A helical minibinder against RNA polymerase subunit sigma-24

A phenylalanine at the very end of the target chain marked one edge of the site, beside a stretch of helical surface rich in isoleucine and leucine. The target was the bacterial RNA polymerase subunit sigma-24, and the binder was a 67-residue design with two helices. Every structure and binding outcome described here was predicted, with no measurement of affinity to support it.

Target sequence: MIREFLKGNQSSFNRLVLKYQNKIFNLCYRMLGDQAEAEDVAQDVFVTLFRSVKTFRGDSLFSTWVFRITVNHCKNRLKYLTRRNYFRTQSLDQPLPTEEGEVTPDVEDDGETPEEILVTSEIQDLIQRKIGELDEEHRTAIVLRDIQGLSYQEIADILHLKEGTVKSRIHRARLELKEKLEREGKF

Starting binder sequence: MSKKLFSIIRKLVKKLDKLERKVKREFKNGGSDFSKKEIKRALQQLKNAVRIFKLLFDIMDDEDDDD

Predicted complex (target, then binder):
């Protein structure tokens, strides 16, 4: 499959999209904090993957290469959005409109009370907002480590950093997140 | 709050296990591409939720140095 994709086979590319689309979208969503922006950037990532596959030299894992492209696209989008927001002063600070992108699977729930459902949603919204307030480098570290579940070495490969630098950045990112959560007063 | 967070994590993990089994059945039985995509999206979102609550638990409770 990956070899056929490297040769430009369209059918192999469709299978690759099915494999990575949810991971790429979730990475974009956690970095950008907005579903529409995340969808746009994720599509741009797949266009880049399709056009750039022949430049993949195999000196890293293919997944590392995919995530590297994704992170770069997210960083560039954040720079664009920051410049645009610099000239706009309102309403984009509204919290995420809903957890409608959070799936309530169409299965019968096993006894969660309405109160428990509401608390769970509120906590997820709060954490996503605070992740979006992190410095970009700290946000990237948290998202790759704690949301995507990548190892320190995988993150080091993606970000072109030494593993020790990754470990300290994750530690500092968690401290920043903790401070922001404590200032909220709910913890 | 740690008891509440731990209870939430346990319930989310149980939901995750159930959904993973449903995903395996859907892929094994040759379900439609739409059904597979929708269920896999739900699974990823639930995995993310579990990771978020574990992160919160670790951050707010990570002062135990009794080693």
């Amino acid at each position: 499959m990956i070899r056929e994709f490297l040769k430009g086979n369209q059918s192999s590319f469709n299978r690759l999209v099915l494999k990575y689309q949810n991971k790429i979208f979730n990475l974009c969503y956690r970095m950008l904090g907005d579903q529409a922006e995340a969808e746009d950037v994720a599509q741009d990532v797949f266009v880049t993957l399709f056009r750039s596959v022949k430049t993949f030299r195999g000196d890293s894992l293919f997944s590392t290469w995919v995530f590297r492209i994704t992170v770069n696209h997210c960083k560039n989008r954040l720079k664009y959005l920051t410049r645009r927001n610099y000239f706009r002063t309102q309403s984009l600070d509204q919290p995420l409109p809903t957890e409608e992108g959070e799936v309530t699977p169409d299965v019968e729930d096993d006894g969660e009370t309405p109160e428990e459902i509401l608390v769970t949603s509120e906590i997820q919204d709060l954490i996503q907002r605070k992740i979006g307030e992190l410095d970009e480098e700290h946000r990237t570290a948290i998202v790759l480590r704690d949301i995507q579940g990548l190892s320190y070495q995988e993150i080091a490969d993606i970000l072109h950093l030494k593993e020790g630098t990754v470990k300290s950045r994750i530690h500092r990112a968690r401290l920043e997140l903790k401070e922001k959560l404590e200032r909220e007063g709910k913890f | 709050m740690s008891k509440k967070l731990f209870s939430i994590i346990r319930k989310l993990v149980k939901k995750l296990d159930k959904l993973e089994r449903k995903v395996k059945r859907e892929f094994k039985n040759g379900g439609s591409d739409f059904s597979k995509k929708e269920i896999k999206r739900a699974l990823q979102q639930l995995k993310n939720a579990v990771r978020i609550f574990k992160l919160l638990f670790d951050i707010m409770d990570d002062e135990d140095d009794d080693d």

In the starting model, the binder's second helix laid I52, F53, L55, L56, I59 and M60 against a surface that included target I123, I127, I147, L177 and the terminal F187. On the first helix, binder K11, K15 and K18 formed salt bridges with target E116, E112 and D110. Each variant was made from the best design so far, the incumbent, and compared with it. All swaps refer to binder positions.

The first variant combined I39L and M60H on the second helix, where I39 had no lasting contact with the target and M60 rested on target F187. By the model, it was less likely to bind, and the starting design stayed. No reliable placement was obtained. Histidine may have been too polar a partner for the phenylalanine, but its effect could not be separated from that of I39L.

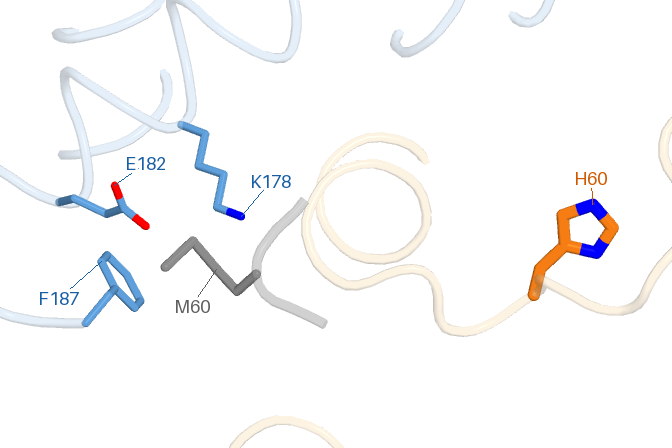
M60H overlaid on the earlier design's pose near target K178, E182 and F187, with the old side chain gray, the new one orange and target residues blue. Here and below, any dashes link polar atoms that lie close in one sampled model; a bond that most other predictions lack is treated as absent in the text.

Next, I52L altered a second-helix residue that lay against target I127 and I147. The model rated the variant about as likely to bind as the incumbent, and it was not kept. Its position on the target was uncertain, so no contacts could be assigned. Leucine preserves the size and hydrophobicity of isoleucine, which may explain the tolerance in this background.

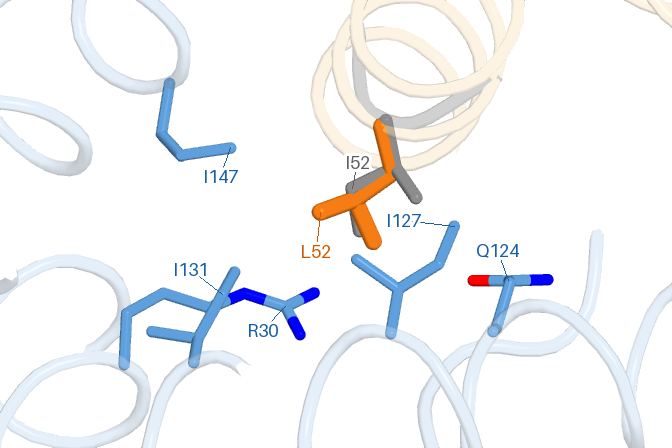
I52L among target R30, Q124, I127, I131 and I147.

S2M on the first helix was tried with Q45N and D58M on the second. Q45 had grazed target E102 and V103, while S2 and D58 had no regular partner. This variant was more likely to bind, by the model, and became the incumbent. N45 settled against target E102, M58 lay on target R174, and binder D62 gained a salt bridge with target K178, whereas M2 stayed free. Methionine can cover the aliphatic stem of an arginine and may have extended the interface, although no swap was tested alone.

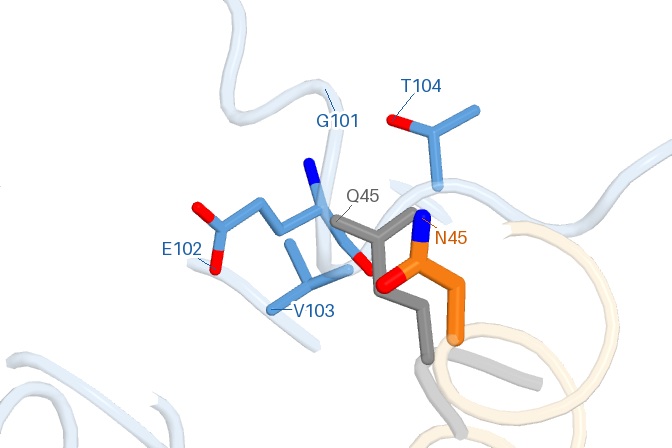
Q45N beside target G101, E102, V103 and T104.

L5F on the first helix and S35N on the second replaced residues that had no consistent hold on the target. The predicted likelihood of binding fell, and both were set aside. The model could not place the variant with confidence, and the contacts offered no explanation.

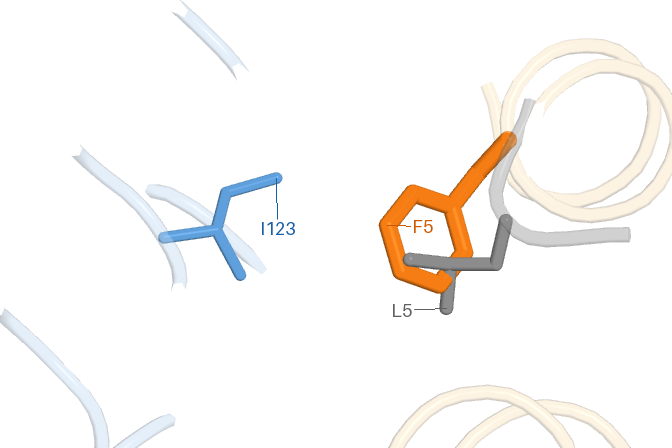
L5F overlaid on the earlier design's pose, near target I123.

Another variant paired L12E, at a first-helix position without a steady target partner, with Q44A, which shortened a second-helix residue lying against target N22. It was far less likely to bind in the model and was discarded. No dependable complex emerged. A charge in place of a leucine could have disturbed hydrophobic packing, but this pair alone did not show which swap was responsible.

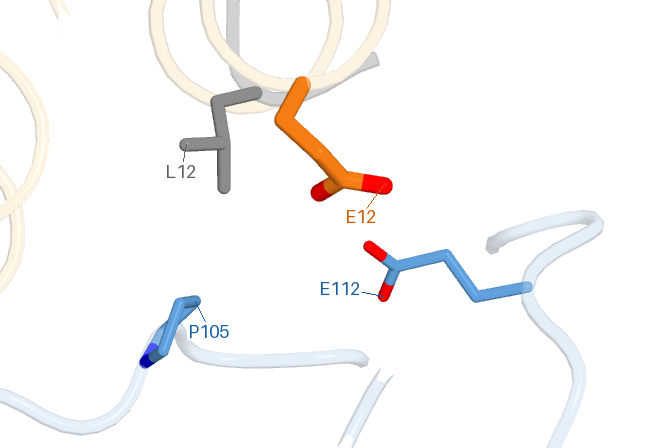
L12E overlaid on the earlier design's pose, with target P105 and E112.

L12F and L19F put aromatic rings in place of first-helix leucines, neither of which had regularly touched the target. The model judged binding far less likely, so the incumbent stood. The pose was again unresolved. If these leucines packed between the binder's helices, one or both rings may have crowded the fold.

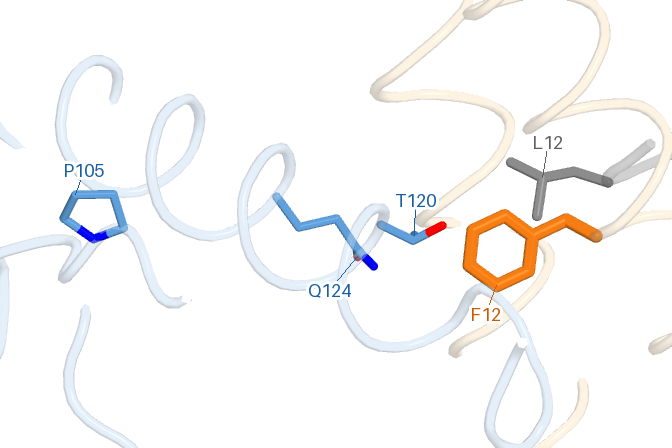
L12F near target P105, T120 and Q124.

K11E reversed the charge of the lysine paired with target E116, and the accompanying I52F enlarged a residue seated on target I127. Together they left the design far less likely to bind, by the model, and neither was retained. Without a trustworthy pose, the cause could only be inferred. Glutamate might have repelled target E116, phenylalanine might have been too large for the space beside target I127, or both.

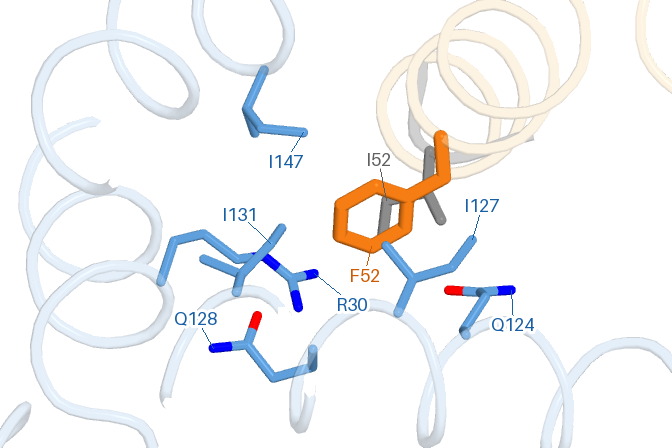
I52F among target R30, Q124, I127, Q128, I131 and I147.

R41K and D62E both preserved charge. R41, on the second helix, had brushed target N22, and D62, in the loop beyond that helix, had formed a salt bridge with target K178. The modelled chance of binding hardly moved, and the incumbent remained. K41 leaned on target N22, while E62 engaged target K178 through a backbone hydrogen bond in place of the salt bridge. These changes may have been minor or may have offset each other.

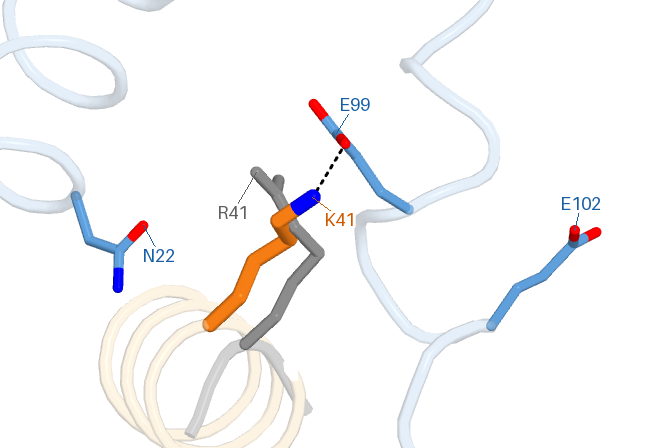
R41K near target N22, E99 and E102.

F34V, R51N and M60Y were introduced together along the second helix. F34 had no stable target contact, R51 lay against target I147 and hydrogen-bonded to its backbone, and M60 touched target F187. Binding became far less likely in the prediction, and the variant was dropped. It could not be positioned reliably. Asparagine probably lacked the reach of arginine, but lost internal packing at position 34 or the tyrosine hydroxyl at position 60 could also have contributed.

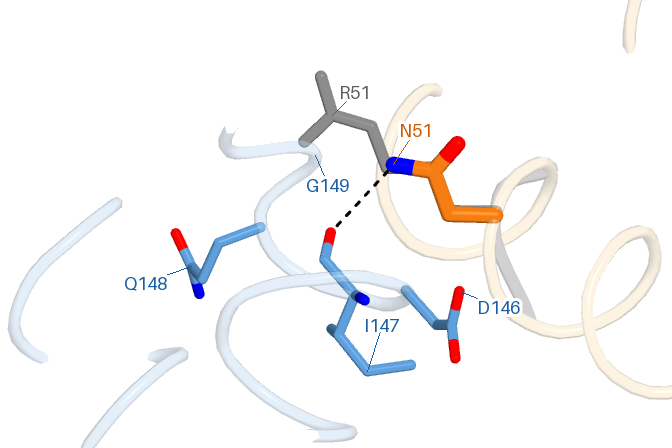
R51N beside target D146, I147, Q148 and G149.

R41T and N45H changed neighbouring turns of the second helix, where R41 had lightly met target N22 and N45 had rested on target E102. The model found this variant less likely to bind, and it was not adopted. T41 made no lasting contact, and H45 only skimmed target E99. Looser packing along this edge was a plausible cause, as was threonine's modest tendency to form helices.

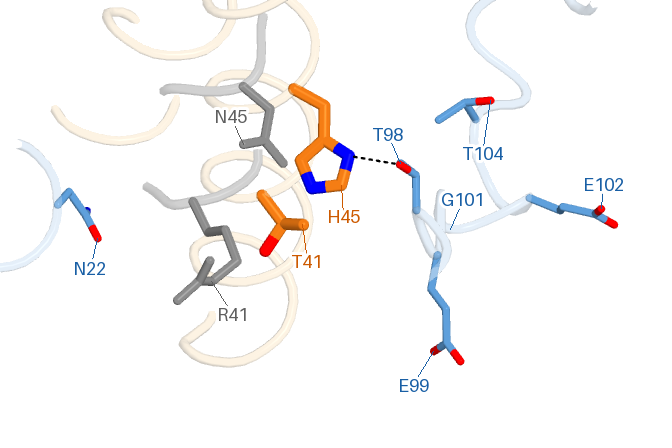
N45H and R41T with target N22, T98, E99, G101, E102 and T104.

K18R replaced a first-helix lysine that, in the incumbent, formed a salt bridge with target D109, and D66Y replaced an unengaged residue in the tail. The result was about equally likely to bind, by the model, and the incumbent was kept. R18 made only glancing contact with target V107, E108 and D109, and Y66 found no partner. The salt bridge at position 18 therefore seemed to contribute little.

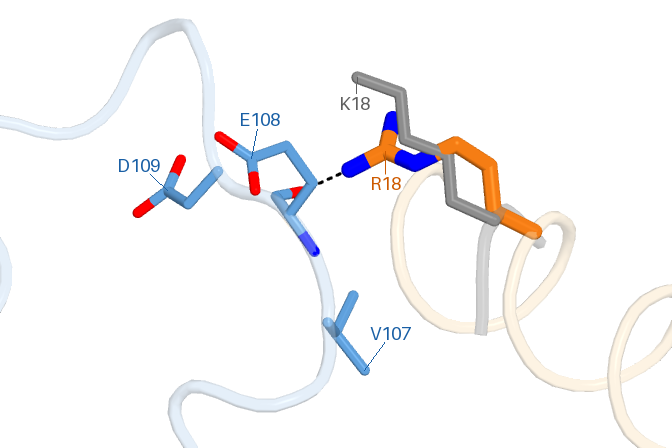
K18R beside target V107, E108 and D109.

L19T was combined with L56V. L19 had no persistent target contact, whereas L56, on the second helix, sat against target I127 and F187. By the model, the pair made binding more likely, and both swaps were carried forward. V56 kept those partners and added target L181. Near the binder's N terminus, M1 gained contact with target I123 and K186, and L5 with target F187. The smaller valine may have let this end of the binder settle closer, though a contribution from T19 could not be excluded.

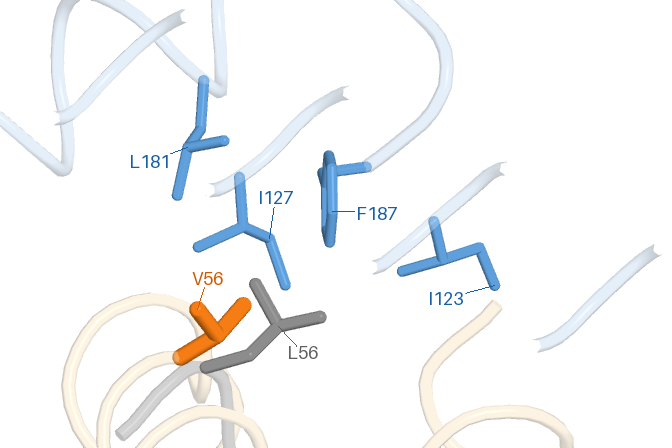
L56V among target I123, I127, L181 and F187.

I52L was then tried on this new incumbent, in which I52 touched target R30, I127 and I147. The variant was predicted to be more likely to bind and took over as incumbent. L52 retained those neighbours and also reached target Q124, although binder N48 lost its hydrogen bond to target N26. Because the same swap had been neutral in the starting design, its value apparently depended on the intervening changes, which may have positioned the helix to suit leucine's different branching.

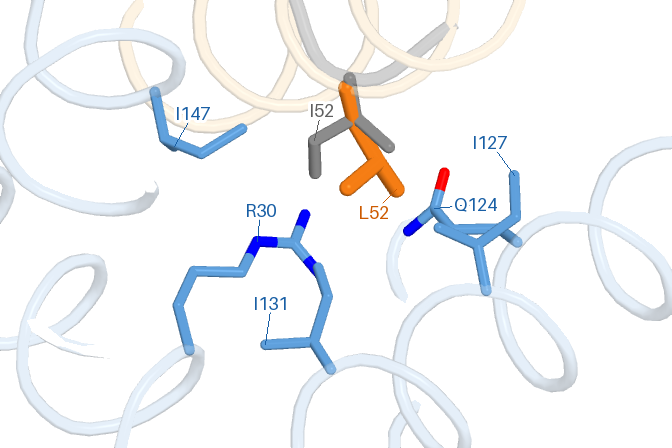
I52L with target R30, Q124, I127, I131 and I147 around it.

S35N and Q44A were brought together on the second helix, where S35 still lacked a target partner and Q44 lay on target N22. The modelled likelihood of binding rose, and the incumbent acquired both swaps. A44 still touched target N22 and N35 remained unengaged, so the contacts did not account for the gain. Alanine's preference for helices may have helped. The result also cast suspicion on L5F and L12E, the earlier companions of these swaps.

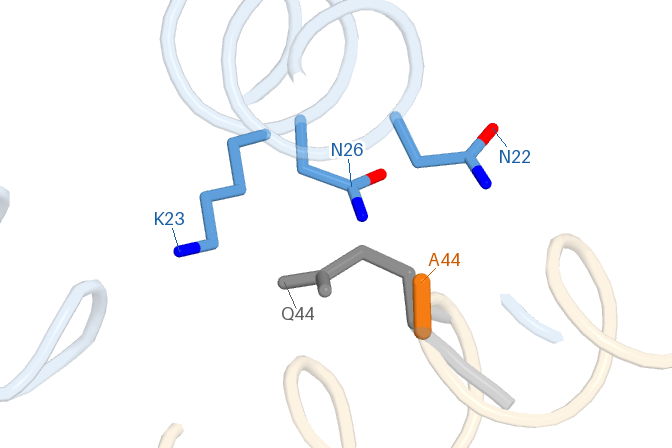
Q44A beside target N22, K23 and N26.

V23A on the first helix and A42I on the second changed residues with no sustained target contact. The model saw binding as neither more nor less likely, and the incumbent was unchanged. Neither new side chain engaged the target, although binder K15 came to rest on target D109. That added peripheral contact brought no evident benefit.

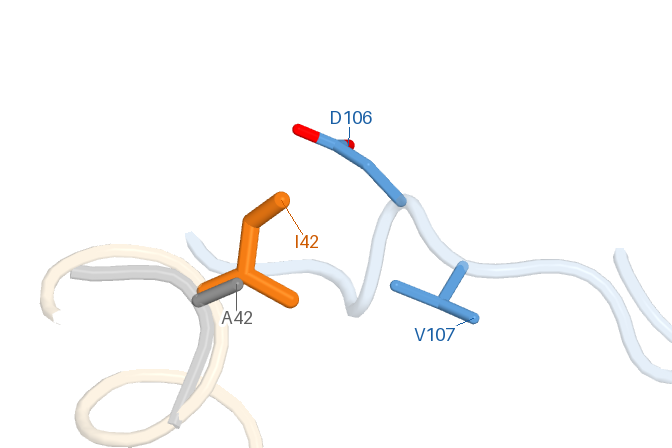
A42I near target D106 and V107.

L12E was next made alone, replacing a leucine that still had no steady contact with the target. This variant was far less likely to bind, by the model, and was rejected. E12 just reached target T120, and the binder shifted, so that M1 and K4 left target I123 and binder I8 left target T120. L12 probably supported the packing that held the first helix in place, a role poorly suited to a charged side chain. Such a role would also fit the result with L12F, if space there was limited.

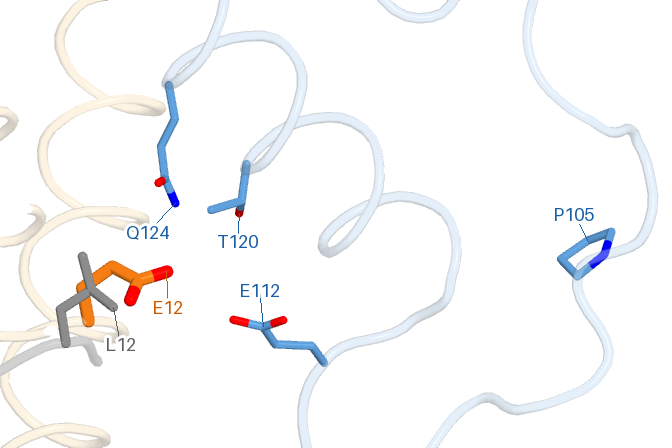
L12E with target P105, E112, T120 and Q124.

N48S and M60F both altered the contact face of the second helix. N48 had touched target N26 and hydrogen-bonded to target R30, and M60 had lain among target K178, L181, E182 and F187. Predicted binding was about as likely as before, so the swaps were not kept. S48 preserved the hydrogen bond, F60 had the same neighbours as methionine, and binder K4 gained contact with target V119. A smaller polar residue and a nonpolar ring thus appeared acceptable at these positions, at least together.

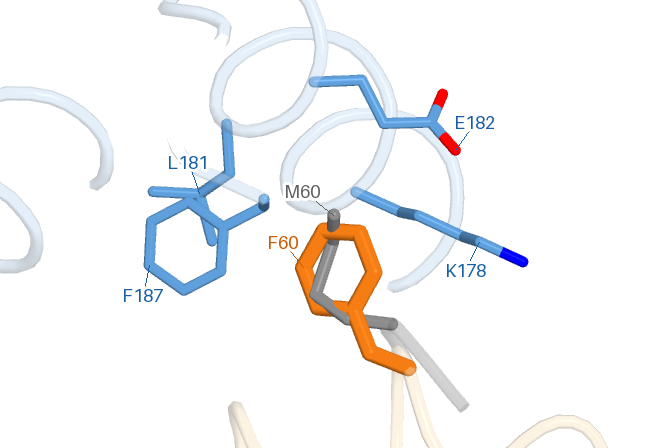
M60F among target K178, L181, E182 and F187.

L12E was also combined with E26L and R41A. L12 and E26, on the first helix, had no regular target partners, and R41 made faint contact with target N22. The model ranked this variant far less likely to bind, and the incumbent held. E12 hydrogen-bonded to target T120, L26 stayed free, and A41 grazed target N22. The binder moved, separating its M1 and K4 from target I123 and its L5 from target F187. The resemblance to L12E alone pointed to that swap as the main cause, and the new hydrogen bond evidently did not compensate.

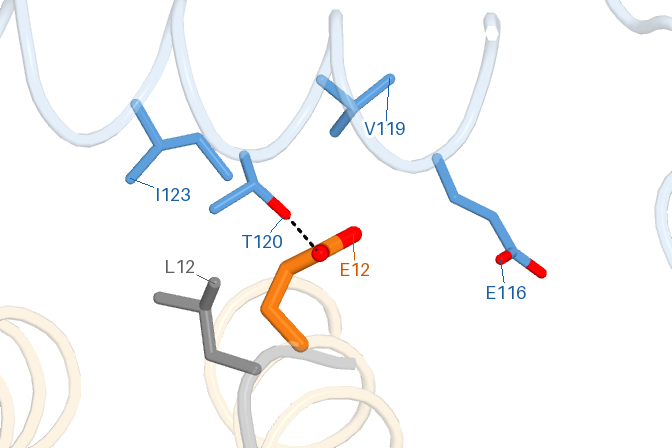
L12E with the old binder overlaid on the new pose, near target E116, V119, T120 and I123.

The best design overall was the incumbent established by S35N and Q44A. It carried S2M, L19T, S35N, Q44A, Q45N, I52L, L56V and D58M. By the model, it was far more likely to bind than the starting design, and its interface was predicted with confidence.

Final binder sequence: MMKKLFSIIRKLVKKLDKTERKVKREFKNGGSDFNKKEIKRALANLKNAVRLFKLVFMIMDDEDDDD

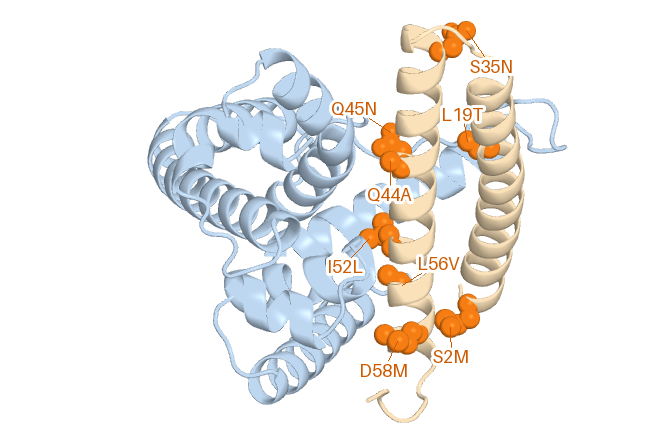
The whole final complex, with the target pale blue, the binder pale orange and side chains that differ from the start shown as orange spheres.

For this target, the predictions favored a hydrophobic second-helix face with carefully sized side chains. Binder L52 and F53 covered the region around target Q124 and I127, while L55 met target I142, D146 and L177. Binder V56 and M60 lay against target L181 and F187, with phenylalanine apparently tolerated at position 60, and binder M58 and I59 extended the face to target R174. Around this centre, the preferred design had a hydrogen-bonding residue at position 48 for target R30, a long arginine at 51 for target I147 and the backbone of Q148, and alanine at 44. Complementary charges at binder K11 and D62 met target E116 and K178.

On the first helix, the predictions favored keeping M1, K4, L5 and I8 against the surface formed by target T120, I123 and F187, with leucine retained at position 12. Glutamate at that position was the clearest thing to avoid. Phenylalanine at 5, 12, 19 or 52, an acid at 11, asparagine at 51, histidine at 45, and histidine or tyrosine at 60 were less certain liabilities, because each was tested only alongside other swaps.